# A helical minibinder against a Micrococcaceae flavin-nucleotide-binding protein

The target is a flavin-nucleotide-binding protein from Micrococcaceae. The site centres on a short, largely hydrophobic helix, with a loop on either side and a patch of strands alongside. The binder is a 91-residue minibinder that addresses it with two helices.

Target sequence: MSAQPEHGTVQNLSQHDCWEAMRAADVGRLGVIIDGHPEIFPVNFVVDHGTVVFRSAEGSKVDGALSGQPLAFEADGVDDGRAWSVLVKGYAEWPHDVDDAISVVALPLFPWQAGEKNRFVRVVPTEITGRRFPVQTR

Starting binder: HEPPTREEKREARETMDEAFRKFDEQLPGIKDEHRRVFKAKNPEMGEEEAERAFQKFFKKQEKQMRKDLRQNQKDVSARRVAESHARERAQ

Modelled complex:
């Protein structure tokens, strides 16, 4: 046994595999620029036709996402002894036409707290990358 | 900010009504997809139990969907009014 600078077990994911990995996750991290500083927020999300959709209460997170500045979205997990991570870079949109609004409110997101005002945000990617590698104990 | 005109209020109401008509038309398909996902996440439930639990679950989900759709359409209308008034002031 030896320490190796290279392991043949790290895999760069194709775009298809990135999206497939993300379908198994329920929570990701949204990175947005707020008042010139990066902020990171956990969000419940769903993959929808090559985009990420999340809902959130009104506030600085949603305002920052819809500012027109670039944002990032990250999700990760462990599946069958292999860790994976996916990074999406892109811009946010909100559902402003009727058909988009119906589509996002109808997505099977996890239950939302009753009575809160929800905002829906769609992250439209300009780039998606991902990696998968074995989880090692030693 | 100026209140919306009578025409703007009428348009907002018409747009809201159209949104719910379209939602109601799509609801059976939306419900079917939610049923599929619900049962996939609860594979150990018996068929009768799963359907009863799903109906109770979806009743709450539908109520939330309608609340969310209404809020979104209110936001859309408010933004249109604000944008229209800003353009008028700039002229």
């Amino acid at each position: 046994m030896s320490a190796q600078p290279e392991h043949g077990t790290v895999q760069n994911l194709s775009q298809h595999d990135c999206w497939e990995a993300m379908r198994a996750a329920d929570v990701g991290r949204l990175g947005v620029i707020i008042d010139g500083h990066p902020e990171i927020f956990p969000v419940n999300f769903v993959v929808d036709h090559g985009t990420v959709v999340f809902r959130s209460a009104e506030g600085s997170k949603v305002d920052g996402a819809l500012s027109g500045q670039p944002l990032a979205f990250e999700a990760d997990g462990v599946d069958d002894g292999r860790a994976w991570s996916v990074l999406v870079k892109g811009y946010a949109e909100w559902p402003h036409d009727v058909d988009d609004a119906i589509s996002v409110v109808a997505l099977p997101l996890f239950p939302w707290q009753a009575g809160e005002k929800n905002r829906f945000v769609r992250v439209v990617p300009t780039e998606i990358t991902g990696r998968r590698f074995p989880v090692q104990t030693r | 900010h100026e209140p919306p005109t009578r025409e703007e209020k009428r348009e907002a109401r018409e747009t809201m009504d159209e949104a719910f008509r379209k939602f109601d038309e799509q609801l059976p398909g939306i419900k079917d997809e939610h049923r599929r996902v619900f049962k996939a996440k609860n594979p150990e439930m018996g068929e009768e139990e799963a359907e009863r639990a799903f109906q109770k679950f979806f009743k709450k989900q539908e109520k939330q969907m309608r609340k969310d759709l209404r809020q979104n359409q209110k936001d859309v209308s408010a933004r249109r009014v604000a944008e229209s008034h800003a353009r008028e002031r700039a002229q």

Structures and outcomes alike come from a predictive model, and none has been measured. Each variant is built on and compared with the template, the best design so far.

## The target's W94–D97 loop and its surroundings

V76I, in binder helix 2, is expected to give a stronger binder. Valine touches target W94 and H96, whereas isoleucine lies along P95, H96 and D97. Binder R79 and R80 also gain hydrogen bonds to the loop's backbone, although binder H34 loses its bond to target A106. The extra carbon probably seats the helix better against this loop. This variant becomes the template.

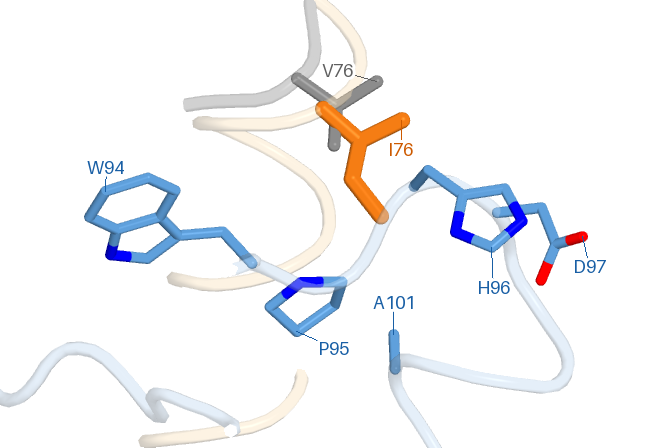
V76I beside target W94, P95, H96 and D97, with the old side chain gray, the new one orange and target residues blue. Here and below, any dashes link polar atoms that lie close in one sampled model; the discussion ignores those that don't recur across predictions.

Q71E, also in helix 2, leaves predicted affinity about level. Glutamine only grazes target E58, K117 and N118, while glutamate rests against K117 without forming a salt bridge. The template keeps Q71.

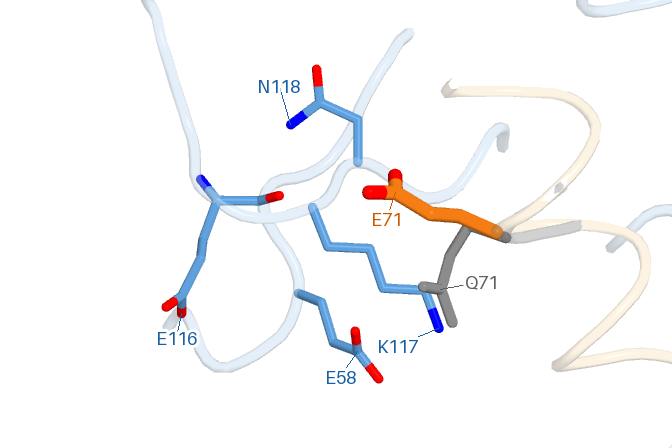
Q71E with target E58, K117 and N118.

K22R, in helix 1, is predicted to be tolerated, with no gain, and is not kept. Both side chains pair with target D99 and touch I102, so either cation seems to serve. Arginine also reaches target V98, but binder A19 loses contact with it.

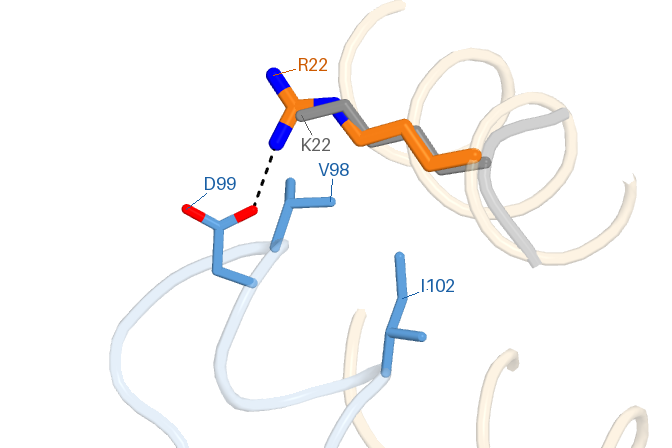
K22R with target V98, D99 and I102.

## Along the target's helix and out to F110

H34Y/N72D is less likely to bind, by the model, and is set aside. In helix 1, tyrosine retains histidine's contacts with target A106 and P108 and adds a hydrogen bond to the L107 backbone. In helix 2, asparagine's hydrogen bond to the target A101 backbone disappears, leaving aspartate against P95. Aspartate cannot donate to a carbonyl, which may be the cost, but neither change is tested alone.

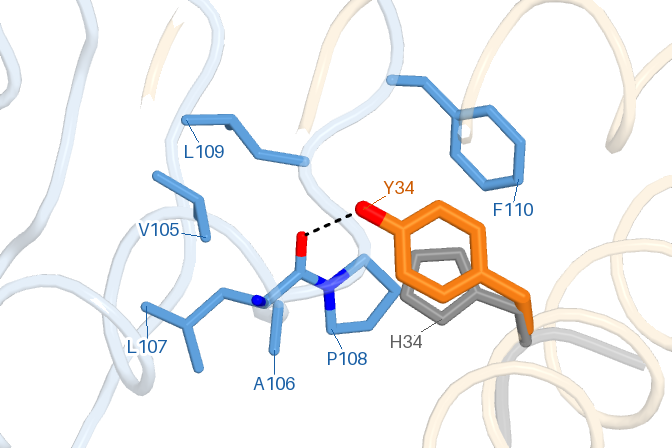
H34Y with target A106, L107 and P108.

With K41R/L69M, predicted affinity is lower, so the template stands. Arginine in helix 1 reproduces lysine's salt bridge to target D26 and its contact with F110. Methionine in helix 2 shifts from leucine's partners, target A101 and I102, to I102 and V105. That altered fit is the likelier culprit.

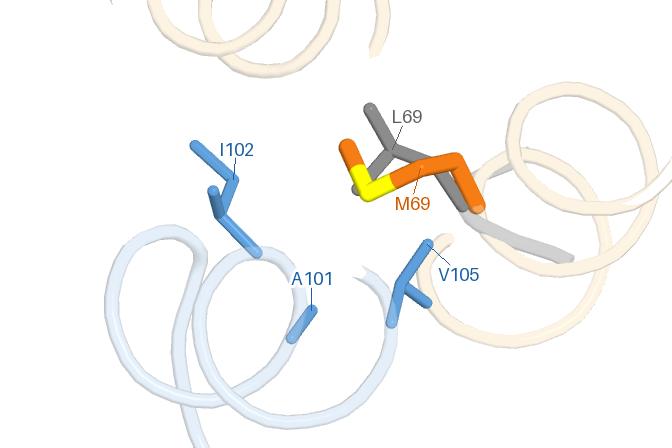
L69M with target A101, I102 and V105.

F23L/R79H is expected to be a weaker binder and is dropped. Position 23, in helix 1, only brushes target I102 with either side chain. In helix 2, arginine donates a hydrogen bond to the target P95 backbone, whereas histidine makes no lasting contact. Its shorter reach is a plausible cause, though F23L may contribute.

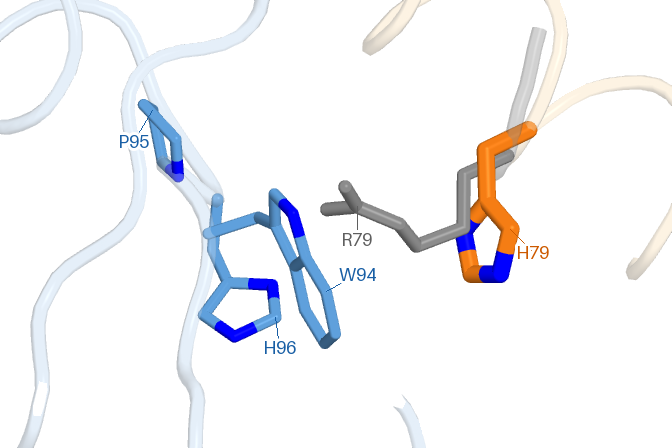
R79H with target W94, P95 and H96.

D68V/L69F, in the middle of helix 2, is predicted to be severely damaging and is discarded. Valine touches target V105 and F120 just as aspartate does, and phenylalanine extends leucine's footprint to V98 and V105. Binder K41 loses its salt bridge to target D26. These contacts hardly explain so large a drop, though the ring may be too bulky or the carboxylate missed.

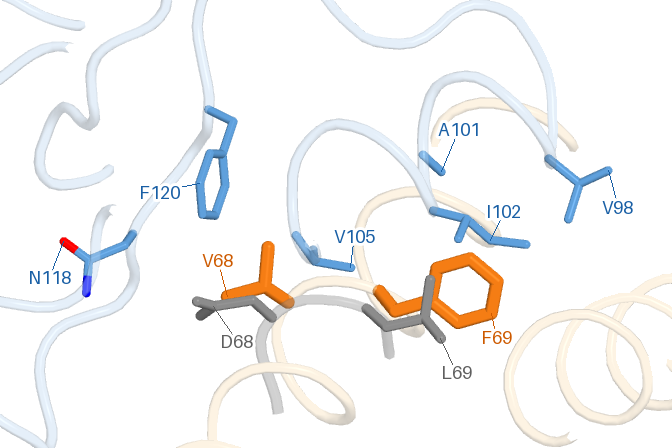
D68V/L69F with target V98, A101, I102, V105, N118 and F120.

F38W, in helix 1, is predicted to be neutral, and F38 stays. Either ring only skims target F110, so the larger one appears to find little more surface to cover.

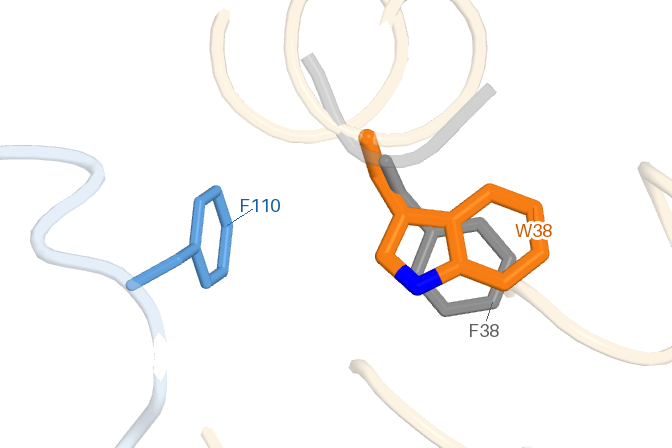
F38W beside target F110.

D68E/L69I is much less likely to bind, by the model, and is not adopted. Glutamate keeps target F120 and gains a salt bridge to R55, but lets go of V105. Isoleucine touches V105 while abandoning A101 and I102. Branching close to the backbone may prevent it from filling leucine's place, and the new ion pair does not rescue the variant.

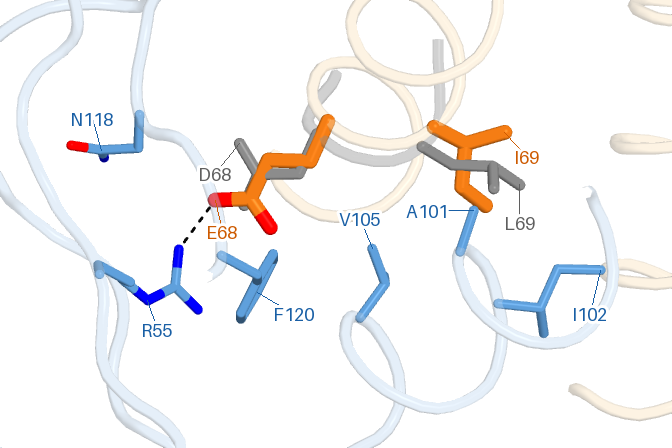
D68E/L69I with target R55, A101, I102, V105 and F120.

For A19S, in helix 1, predicted affinity is essentially unchanged, and alanine is retained. Its methyl sits against target V98, while serine only just reaches V98 and I102. This small hydrophobic contact seems dispensable.

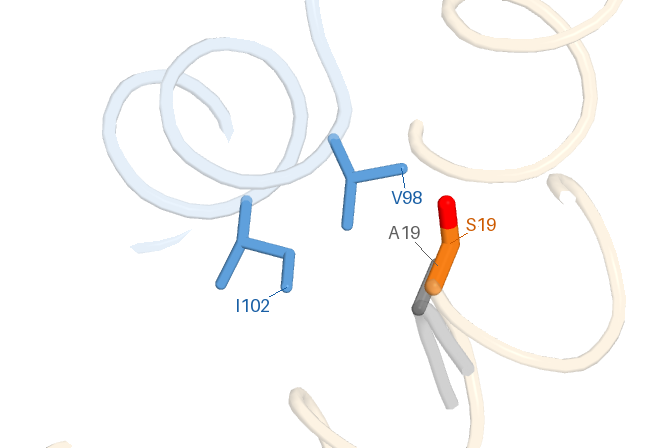
A19S with target V98 and I102.

H34D/Q64H is predicted to be tolerated, without displacing the template. Aspartate gives up histidine's contacts with target A106 and P108, and position 64, in helix 2, goes from grazing G115 and N118 to no stable contact. Binder V37 and K41 lose contacts too, while binder D68 gains a salt bridge to target R55. Either this end of helix 1 contributes little, or gains elsewhere compensate.

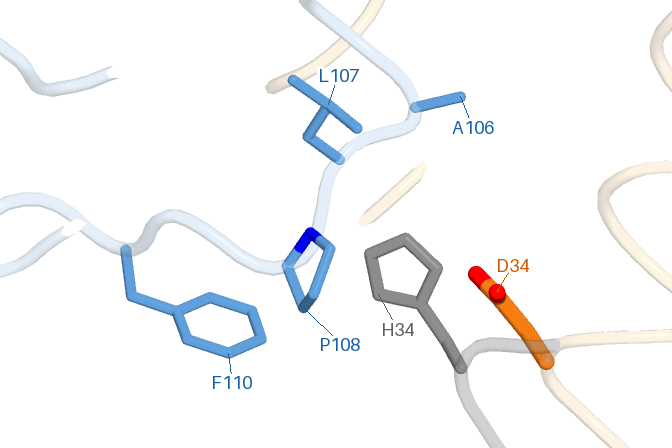
H34D with target A106, L107, P108 and F110.

## Helix 2 and the strand face around target N118

N72Q/D75F is expected to be a stronger binder. The longer amide at 72 leaves target A101, hydrogen-bonds to the N118 backbone and lies against F120. At 75, an aspartate uncomfortably near target E58 gives way to a ring that covers E58, N118 and R119. Binder D68 also gains the salt bridge to target R55. Relief of charge repulsion and better coverage of the strands could both help, and their shares cannot be separated. Both changes enter the template.

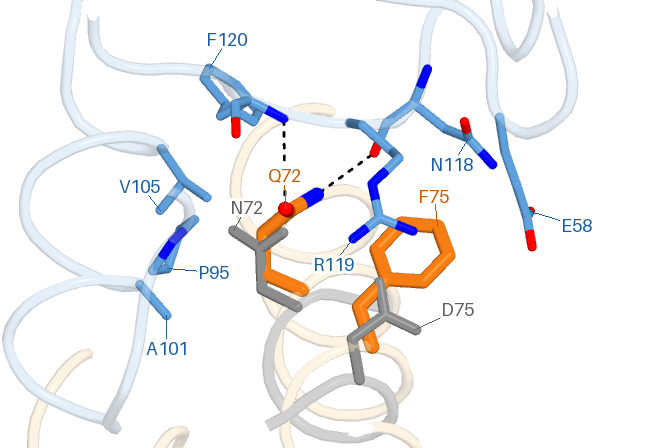
N72Q/D75F with target E58, A101, N118, R119 and F120.

Predicted affinity is far lower for D68S/F75Q, which is not carried forward. Serine stays against target V105 and F120 and hydrogen-bonds to the N118 backbone, but forfeits the R55 salt bridge. Glutamine hydrogen-bonds to target E58 and still touches R119, but no longer covers N118. Binder Q72 also slips off target F120. The new hydrogen bonds apparently cannot replace the charge, the ring, or both.

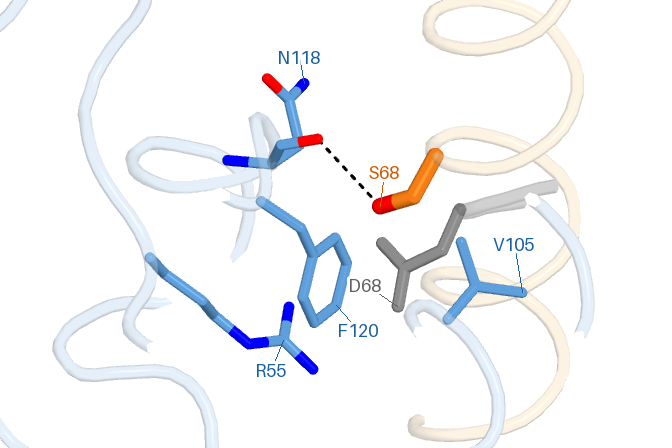
D68S with target R55, V105, N118 and F120.

## The margins of helix 2

F57H/Q73I is about as likely to bind as the template, by the model, and is not kept. Neither side chain at 57 holds a contact with the target. At 73, isoleucine leans on target V98 just as glutamine does, so greater hydrophobicity seems to add nothing.

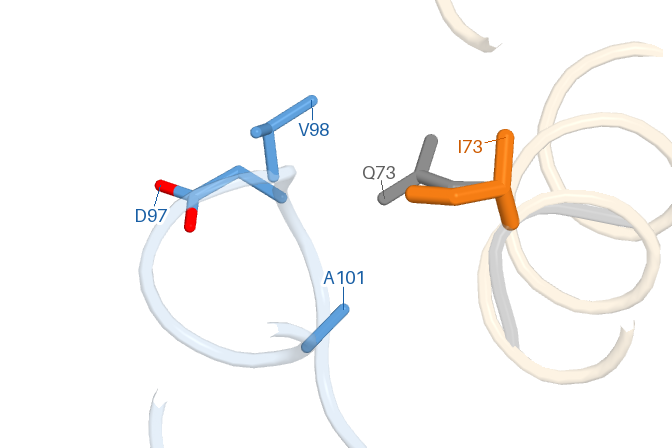
Q73I with target D97, V98 and A101.

F57Y is likewise predicted to be neutral, and F57 remains. Tyrosine, like phenylalanine, stays clear of the target, so its hydroxyl has no partner there.

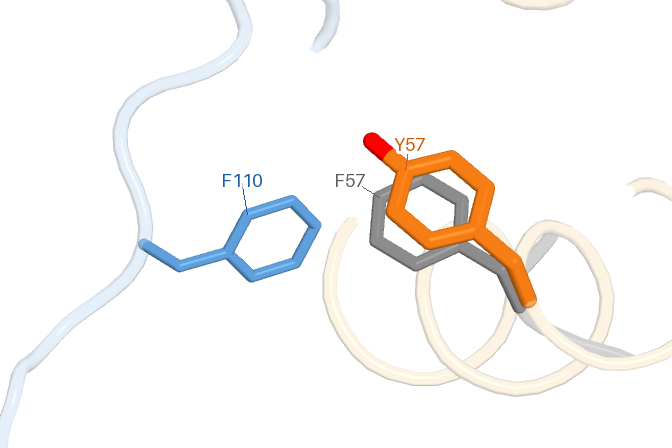
F57Y with target F110.

I30T/Q64M leaves predicted affinity much as it is, and the template is unchanged. Threonine in helix 1 preserves isoleucine's contact with target A106, while methionine trades glutamine's contact with target P111 for one with W112. Both look like even exchanges.

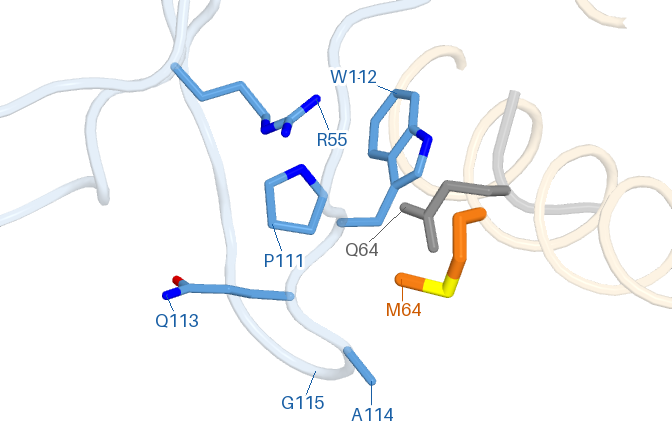
Q64M with target P111 and W112.

## The assembled interface

The best design is V76I/N72Q/D75F. It is expected to be a far stronger binder than the start, and its interface is modelled with confidence.

Final binder: HEPPTREEKREARETMDEAFRKFDEQLPGIKDEHRRVFKAKNPEMGEEEAERAFQKFFKKQEKQMRKDLRQQQKFISARRVAESHARERAQ

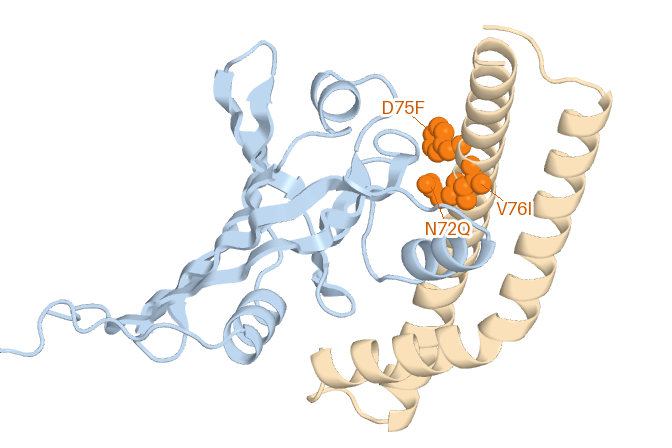
The final complex, with the target pale blue, the binder pale orange and the side chains that differ from the start shown as orange spheres.

## What this target wants

The predictions favor an interface carried by binder helix 2. At 76 they prefer isoleucine to valine against the target's P95–D97 loop, with binder R79 and R80 donating hydrogen bonds nearby. Over the strands they favor glutamine at 72, reaching the target N118 backbone, together with phenylalanine at 75, covering target E58 and R119.

They also favor keeping binder D68, paired with target R55, and L69, set against the hydrophobic face of target A101, I102 and V105. Every variant that alters either has lower predicted affinity, although each carries a second change.

Helix 1 covers the target's helix and places a cation at 22, lysine or arginine, beside target D99. The substitutions tried at binder 19, 30, 38, 57, 64, 71 and 73 are predicted to be tolerated.

The predictions argue against aspartate at 72 or 75 and against shortening R79, though these too rest on paired changes. Extra contacts alone are a poor guide, since variants that gain a hydrogen bond or a salt bridge while disturbing 68 and its neighbours are still expected to bind much more weakly.